# Side-chain swaps in an antibody Fv against DR_0483

The target was the UPF0225 protein DR_0483 of Deinococcus radiodurans: MSRPTGPQFWPPFKPCPCGSGRSYAACCQPFHTGERDAPTPEALMRSRYAAYALADADYVRRTWHPDTVPAELDLNDGVKYTGLRIHRAEGDEVEFTASMKGPDGQPHNMRERSRFVQLDGRWVYLDAAE

The starting Fv, with VH and VL each numbered sequentially, was: VH: QVQLVQSGAEVKKPGASVKVSCKASGYTFTEHFMHWVRQAPGQGLEWMGRILPKDGITKYAPRLQDRVTMTRDTSTSTVYMELSSLRSEDTAVYYCARLLRPGEAYWGQGTTVTVSS VL: DVVMTQSPLSLPVTLGQPASISCKSSQSLYKERYGTYLNWFQQRPGQSPRRLIYWNSKRASGVPDRFSGSGSGTDFTLKISRVEAEDVGVYYCMQNLEFPFTFGQGTRLEIK

Computed backbone of the complex, before any changes:
């Protein structure tokens, strides 16, 4: 039995999953719905984190450079996203730590320095710099 | 159709440099990585590096980093790979490739570089 | 560098029979949230390489369904369910998780 492919519902008035302190409607929702494109690498990174947290695989894929995009993404794998910390956002790079709990309930962090490029006037994730 | 056409075979002496070209067509040249991979006679494949033509940003294999330079000319949709201080072990077929694209990868026809004393 | 080790290095196969090629990496190729960074390439005699499999198990465009990739972590397998004459050549696994990208030594498949 295949799982639903749509994202988890998140009320627009709730704090954005990206941890910006703004509501979802005022932060990442306009990017997820396609109303606006993320205007900076940091905004894109936050919106992609929120999309991971909400299991929005379509948003994650369409904001990924085609040379580096995974063939398949399983965002219903039991991982819970518990926080995002941006360490540095400079030029076309963002360094961050994403905090998570695995399906076993064990917490862990993922740190990455991510690169971004513009493709047809919109920002996309390229790959990890280091 | 995507097409990658490389420059012709080269014979070089040790210590010289070689510059191989790869002219691309059939896609948006500036927005996709071009990779270089070489293959010594009877040997396997070795990744040399990549370039993103839009901004010219490169990544090189560390053991070649001091001798390899990749550049591009966006007006002719051409990438170049230059290898300096050639040695006999640099004798190989050199390929440019759209290596990691989802779906289909594209490879140039290969350029044979022979380094002999 | 991530070392990619293939076995066997030479694989004679009877036409119409299955073939299996192993590839082991010196470290996990899995990256949480992204996937498994393993590729398989085929090089027919006298030709440029072509990609068969990417992201561990996804067939590239135009690759027959008799080719399949599987595995996880550090252990990967390319299978050909029924070898045809056109399958003669050398097969390479490659990782693209860590720079430099690295290939296995190659497995030469021949019809005996």
């Amino acid at each position: 039995m295949s799982r639903p492919t749509g994202p988890q519902f998140w009320p627009p008035f709730k704090p954005c999953p990206c941890g910006s302190g703004r509501s979802y409607a005022a932060c990442c929702q306009p990017f997820h719905t396609g109303e606006r494109d993320a205007p900076t690498p940091e905004a894109l990174m936050r919106s992609r984190y929120a999309a991971y947290a909400l299991a929005d695989a379509d948003y994650v894929r369409r904001t990924w450079h085609p040379d580096t995009v995974p063939a398949e993404l399983d965002l219903n794998d039991g991982v819970k996203y518990t926080g995002l910390r941006i360490h540095r956002a400079e030029g076309d790079e963002v360094e961050f730590t994403a905090s998570m709990k695995g399906p076993d309930g064990q917490p862990h962090n993922m740190r990455e320095r991510s690169r971004f490029v513009q493709l047809d006037g919109r920002w996309v994730y390229l790959d990890a710099a280091e | 159709q995507v097409q990658l056409v490389q420059s012709g075979a080269e014979v070089k002496k040790p210590g010289a440099s070689v510059k191989v070209s790869c002219k691309a067509s059939g896609y948006t040249f500036t927005e996709h990585f071009m990779h270089w991979v070489r293959q010594a006679p009877g040997q396997g494949l070795e990744w040399m590096g990549r370039i993103l033509p839009k901004d010219g940003i490169t990544k090189y294999a560390p053991r070649l980093q001091d001798r390899v330079t990749m550049t591009r000319d966006t007006s002719t949709s051409t990438v170049y790979m230059e290898l300096s201080s050639l040695r006999s072990e640099d004798t190989a077929v050199y390929y440019c490739a759209r290596l990691l694209r989802p779906g289909e990868a594209y490879w140039g026809q290969g350029t044979t570089v022979t380094v002999s004393s | 560098d991530v070392v990619m080790t293939q076995s066997p290095l030479s694989l004679p196969v009877t036409l119409g029979q299955p073939a299996s090629i192993s590839c082991k990496s010196s470290q996990s190729l899995y990256k949480e949230r992204y996937g498994t960074y393993l590729n398989w390439f085929q090089q027919r005699p006298g030709q440029s390489p072509r990609r068969l499999i990417y992201w561990n198990s996804k067939r590239a465009s135009g690759v027959p369904d008799r080719f399949s990739g599987s595995g996880s972590g550090t252990d990967f397998t390319l299978k050909i369910s029924r070898v045809e004459a056109e399958d003669v050549g050398v097969y390479y696994c490659m990782q693209n998780l860590e720079f430099p990208f690295t290939f296995g030594q190659g497995t030469r498949l021949e019809i005996k």

All structures and changes in binding described here were computed, not observed in experiments.

(1) VL Y34V, in CDR-L1, ranked about level with the starting design, which remained the template. The tyrosine had rested against target W64 and E112 and hydrogen-bonded to target E112 and Y125, whereas valine kept only the W64 contact. New contacts elsewhere, including a hydrogen bond from VL R33 to the backbone of target L75, may have compensated.

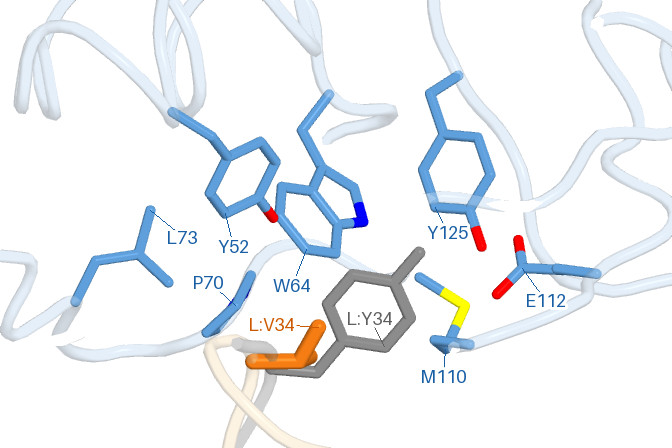
VL Y34V, with the old side chain in gray, the new one in orange and target residues, including W64, E112 and Y125, in blue. Here and below, any dashes link polar atoms that lie close in one sampled model; a bond that most other predictions lack is treated as absent in the text.

(2) VL T36G, in the same loop, outperformed the template in silico and replaced it. Neither residue held a steady contact with the target, but the neighbours changed partners. VL K31, E32 and Y34 gave up polar bonds to target E112 and H108, while VL Y34 bonded to target Y52 and VL R33 settled against target L75. Glycine allows backbone angles that threonine disfavors, and may have let the loop seat differently.

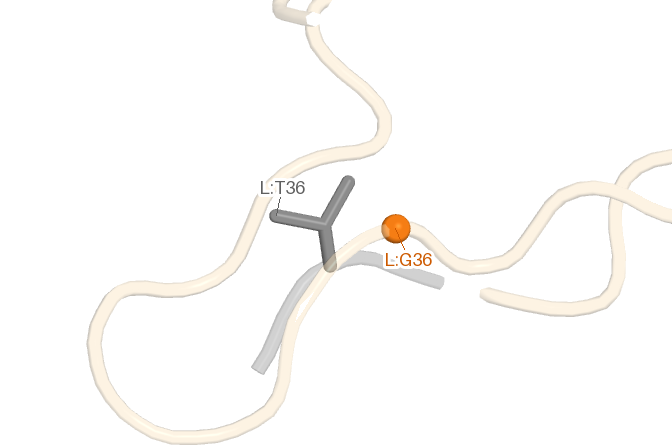
VL T36G, with no target residue near enough to be drawn.

(3) VL Y34V, now alongside VL G36, left the ranking essentially unchanged and was not kept. Tyrosine had bonded to target Y52 and lain against W64, P70 and L73, of which the shorter valine reached only P70. A small nonpolar group therefore appeared sufficient here.

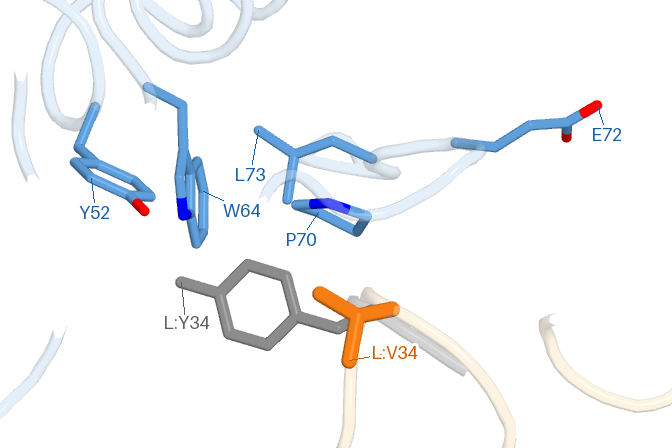
VL Y34V among target Y52, W64, P70 and L73.

(4) VH R101N, in CDR-H3, brought neither a predicted gain nor a loss, and the template stood. Arginine had only grazed target P66 and D67, and asparagine grazed D67. Despite the nearby acid, the arginine had formed no salt bridge, which may be why its charge was dispensable.

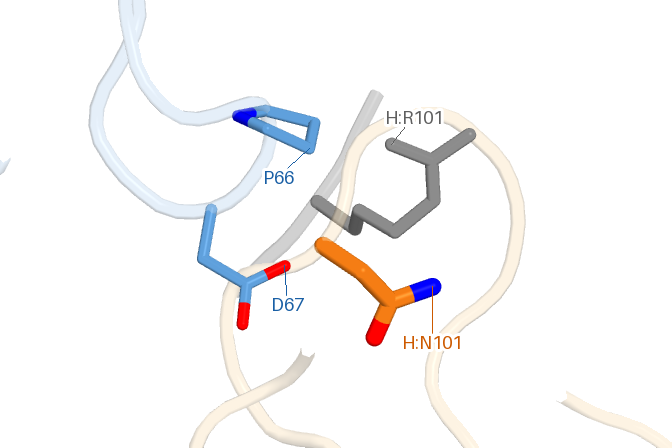
VH R101N beside target P66 and D67.

(5) The CDR-H2 mutant VH K54Y was predicted to bind about as well as the template and was set aside. Lysine had leaned on target Q118, while tyrosine leaned on the adjacent V117. VH D55 gained a salt bridge to target R115 and VL W55 lost contact with target P70, suggesting a roughly even exchange.

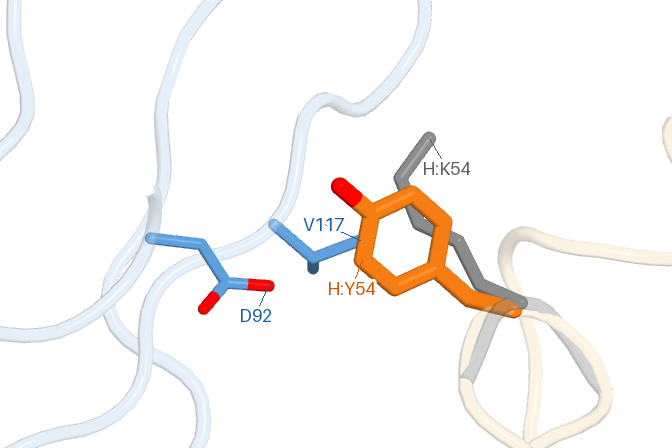
VH K54Y near target D92 and V117, with the old binder laid onto the new pose.

(6) VH P102S, in CDR-H3, ranked much like the template, which was retained. Proline had brushed target P66, whereas serine hydrogen-bonded to the backbone of target V69 and A71. Such bonds may only repay the cost of taking polar groups out of water, and VL R33 also lost its packing against target L75.

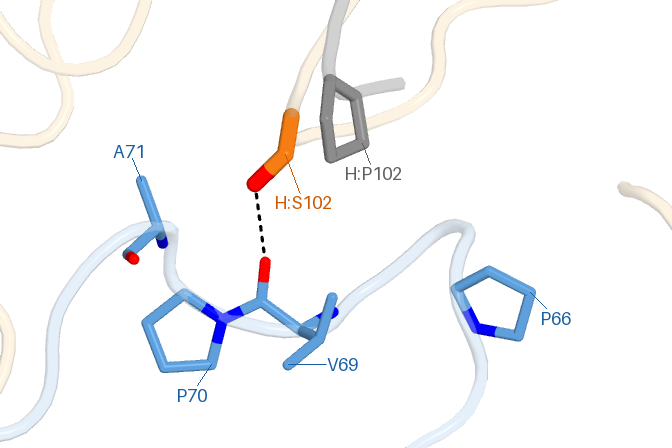
VH P102S with target P66, V69, P70 and A71.

(7) VL K58S, in CDR-L2, gave a predicted loss and was dropped. Lysine had lain along target A71 and E72 and formed a salt bridge with E72, but serine made no lasting contact. Reach and positive charge were removed together, and a new hydrogen bond from VL Y30 to target E72 apparently could not replace them.

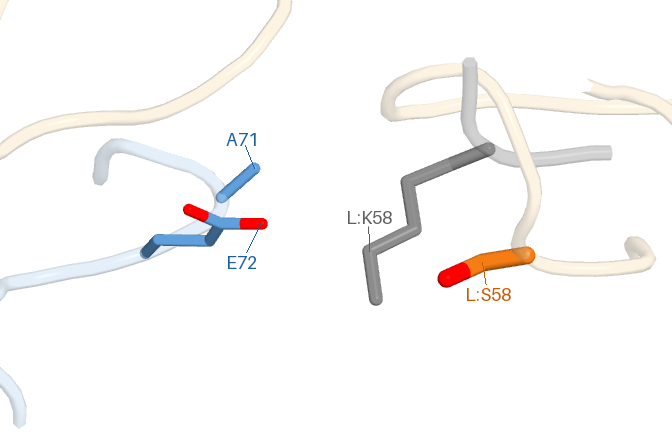
VL K58S beside target A71 and E72.

(8) The framework swap VL Y54I probably underperformed in silico and was not adopted. Tyrosine had only skimmed target A71, and isoleucine held no steady contact, so the direct interactions explained little. The adjacent VL W55 lost its packing against target P70, hinting that the tyrosine helped to position its neighbour.

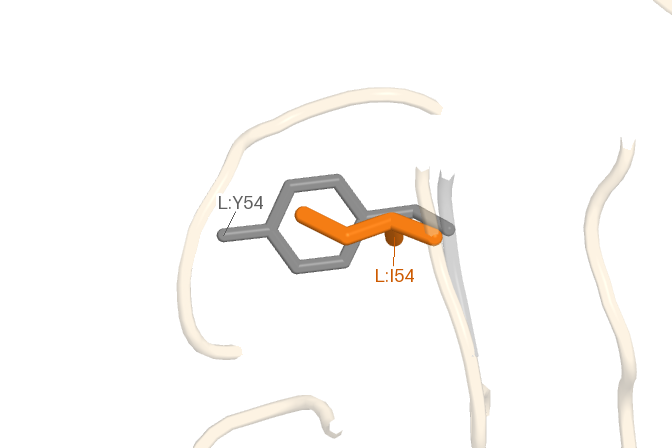
VL Y54I, with the old binder laid onto the new pose and no target residue close enough to draw.

(9) With VH D55L, in CDR-H2, the ranking held steady and the template stayed. Aspartate had sat near the similarly charged target D92, while leucine lightly touched target D92, F116 and V117. Removing the apparent repulsion brought no net benefit, perhaps because it had been weak to begin with.

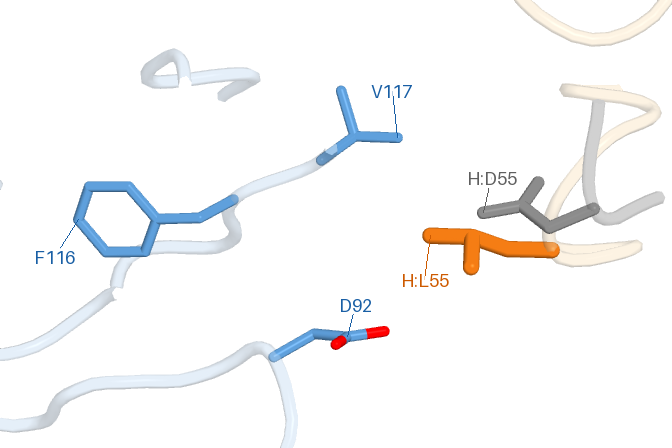
VH D55L with target D92, F116 and V117.

(10) VL K58Q ranked far lower than the template and was discarded. The mutant could not be placed reliably on the target, so its contacts could not be read. Neutral glutamine cannot reproduce the lysine's salt bridge to target E72, which fitted the result with serine, although the greater size of this predicted loss went unexplained.

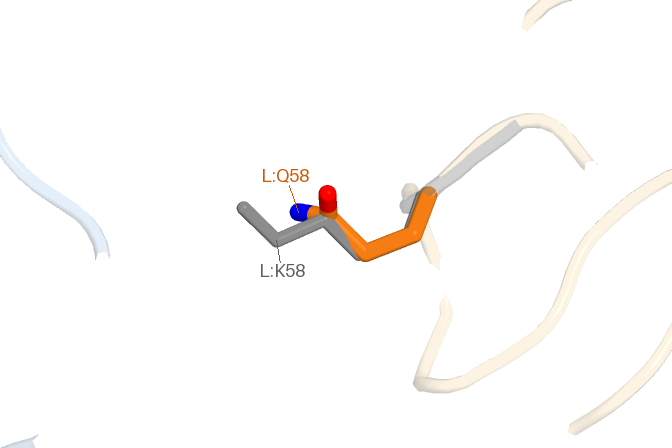
VL K58Q, with the old binder laid onto the new pose and no target residue within drawing range.

(11) VH D55W was predicted to bind far worse, and the template kept its aspartate near target D92. No trustworthy arrangement of the complex emerged. Because leucine had been tolerated here, the bulk of the indole ring was a likelier cause than the missing charge, though no contacts were available to confirm this.

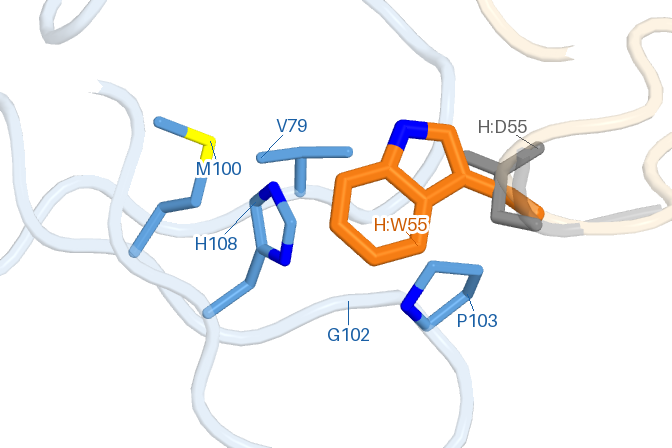
VH D55W with target V79, M100, P103 and H108, the old binder laid onto the new pose.

(12) VH E31D, in CDR-H1, ranked higher and became the template, carrying VL G36 with it. Both acids made a backbone hydrogen bond to target H65, rested on target L119 and lay near the like charge of target D120. The side chain was shorter by a methylene group, but the unchanged contacts did not explain the predicted gain.

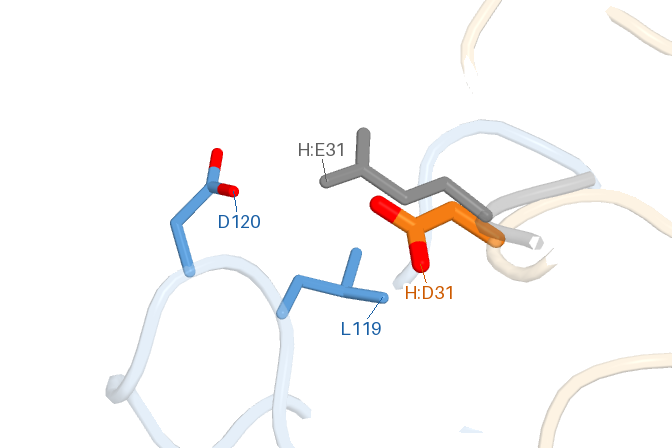
VH E31D beside target L119 and D120.

(13) VH F33Y, also in CDR-H1, produced a predicted gain and was carried into the template. The residue kept its backbone hydrogen bond to target D67 and its packing against target L126, though it no longer packed against D67. The added hydroxyl bonded to target R115 and D127, and VH K59 gained a salt bridge to target E130. Tyrosine plausibly suited a site where nonpolar surface bordered charged groups, since its hydroxyl can both donate and accept hydrogen bonds.

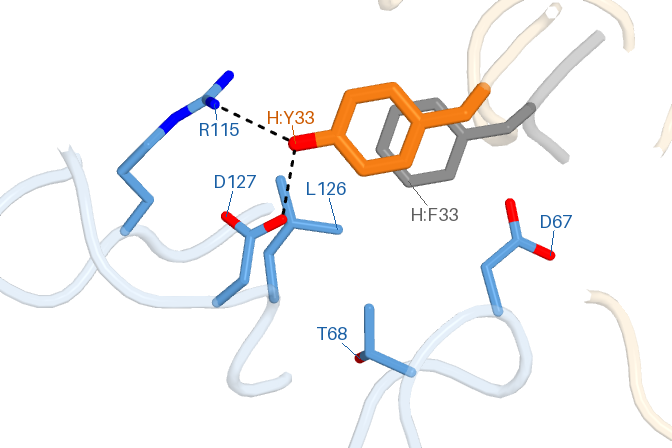
VH F33Y among target D67, R115, L126 and D127.

(14) VL R33G, in CDR-L1, underperformed by a wide margin in silico and was rejected. Arginine had lain against target L75 and V79, formed a salt bridge with D77 and hydrogen-bonded to Y81. Glycine preserved only the bond between its backbone and that of target D74. The side chain thus seemed to be an anchor, offering both an aliphatic stem and a charged tip.

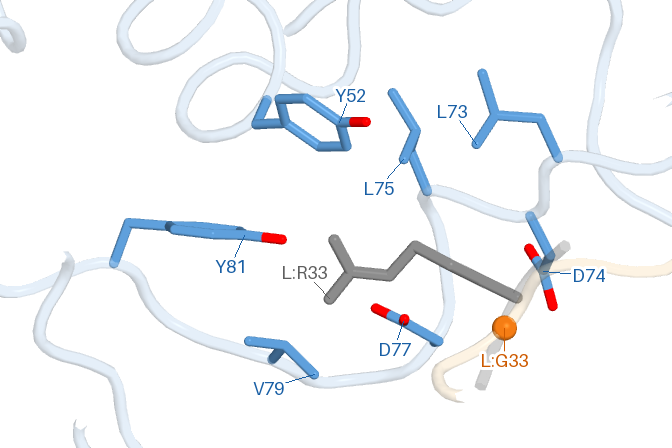
VL R33G with target D74, L75, D77, V79 and Y81.

(15) VL Y34V, made on the template bearing VH D31 and Y33, ranked about the same and was not retained. Valine again kept the contact with target P70 while giving up those with Y52, W64 and L73. Its neutrality across different templates suggested that the tyrosine's extensive contacts overstated its contribution.

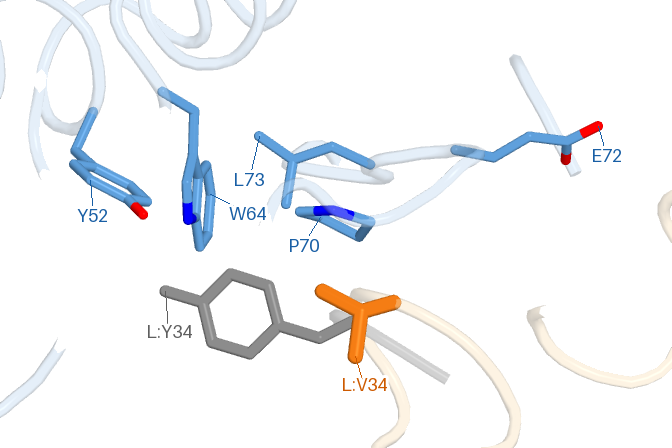
VL Y34V near target Y52, W64, P70 and L73.

(16) VH R101N made no appreciable difference to predicted binding on this template either, and arginine stayed. A glancing contact with target D67 became glancing contacts with P66 and D67, consistent with a position at the margin of the interface.

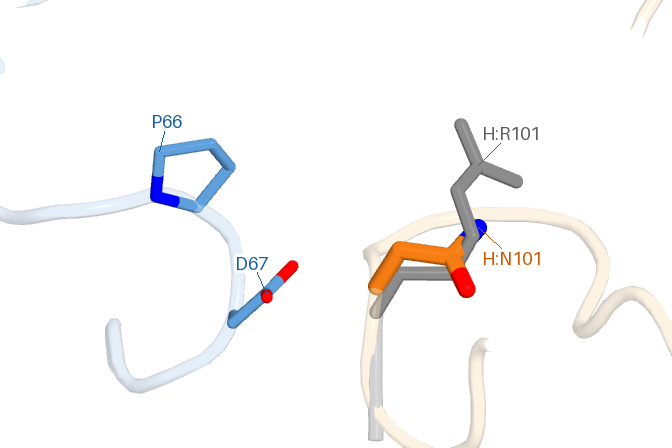
VH R101N next to target P66 and D67.

(17) VL R33Y led to a large predicted loss and was not taken forward. Tyrosine lay against target D77 and V79, but the salt bridge to D77, the hydrogen bonds to Y81 and the D74 backbone, and the packing against L75 were gone. Taken with the glycine mutant, this implied that bulk alone could not replace arginine's charge and bonding geometry.

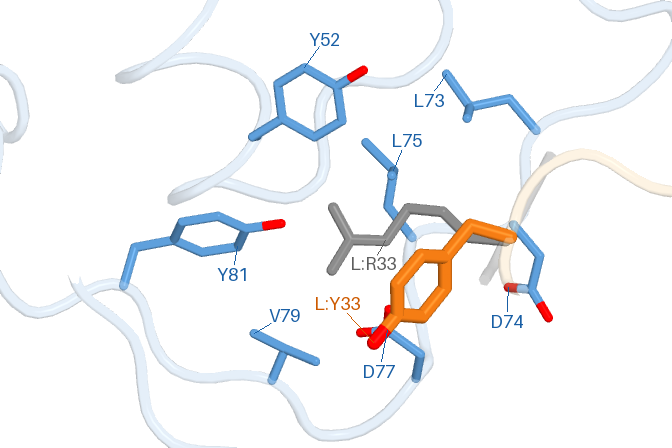
VL R33Y among target D74, L75, D77, V79 and Y81.

(18) VL W55F, in CDR-L2, ranked on a par with the template, which was left as it was. Phenylalanine lacks the indole NH and lost the hydrogen bond to the backbone of target V69, yet it still covered V69, P70 and A71. The aromatic face appeared to matter more than that bond.

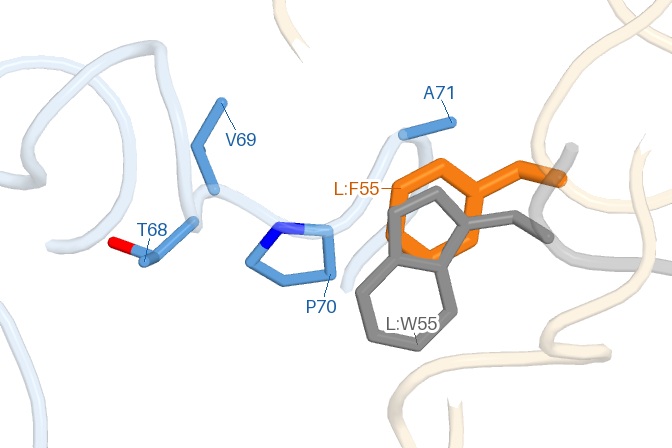
VL W55F against target V69, P70 and A71.

The best design overall was mutant 13, which combined VL T36G, VH E31D and VH F33Y. It ranked far better than the starting Fv, and its interface was modelled with moderate confidence.

Its sequence was: VH: QVQLVQSGAEVKKPGASVKVSCKASGYTFTDHYMHWVRQAPGQGLEWMGRILPKDGITKYAPRLQDRVTMTRDTSTSTVYMELSSLRSEDTAVYYCARLLRPGEAYWGQGTTVTVSS VL: DVVMTQSPLSLPVTLGQPASISCKSSQSLYKERYGGYLNWFQQRPGQSPRRLIYWNSKRASGVPDRFSGSGSGTDFTLKISRVEAEDVGVYYCMQNLEFPFTFGQGTRLEIK

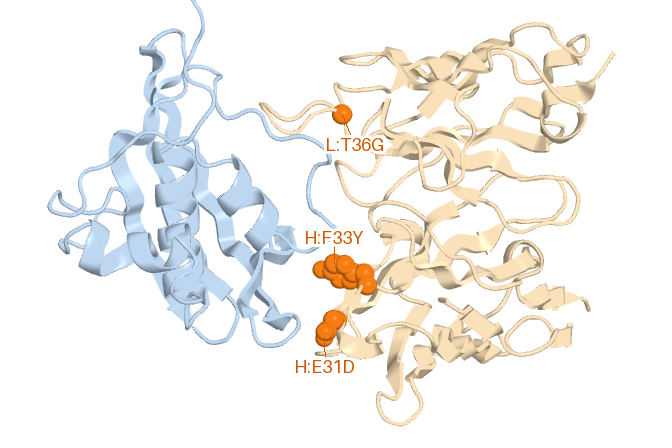
The whole final complex, with the target in pale blue, the binder in pale orange and the side chains that differ from the start as orange spheres.

Taken together, the predictions favored a binder that followed the target from W64 to Y81 while also engaging the patch around target R115, L126 and D127. On VL, they favored arginine at position 33, facing target D77 and Y81, and lysine at 58, beside target A71 and E72, although the lysine's salt bridge was not evident in the final model. Glycine was preferred to threonine at VL 36, either tryptophan or phenylalanine served at VL 55, and tyrosine was probably worth keeping at VL 54. On VH, they favored aspartate over glutamate at 31, and tyrosine at 33, whose ring met target L126 while its hydroxyl reached R115 and D127. VH H32 and R98 bonded to target D67, and VH R50 and K59 paired with target D127 and E130, respectively, but these positions were never varied.

The predictions disfavored replacing VL R33 or K58 with the neutral residues tried, and placing a side chain as large as tryptophan at VH 55. They were largely indifferent to leucine there and to the swaps at VL 34 and VH 54, 101 and 102. Extra contacts alone did not raise the ranking, and the favored design kept its basic anchors, allowed CDR-L1 more backbone freedom and added a hydroxyl where an already seated ring had polar partners within reach.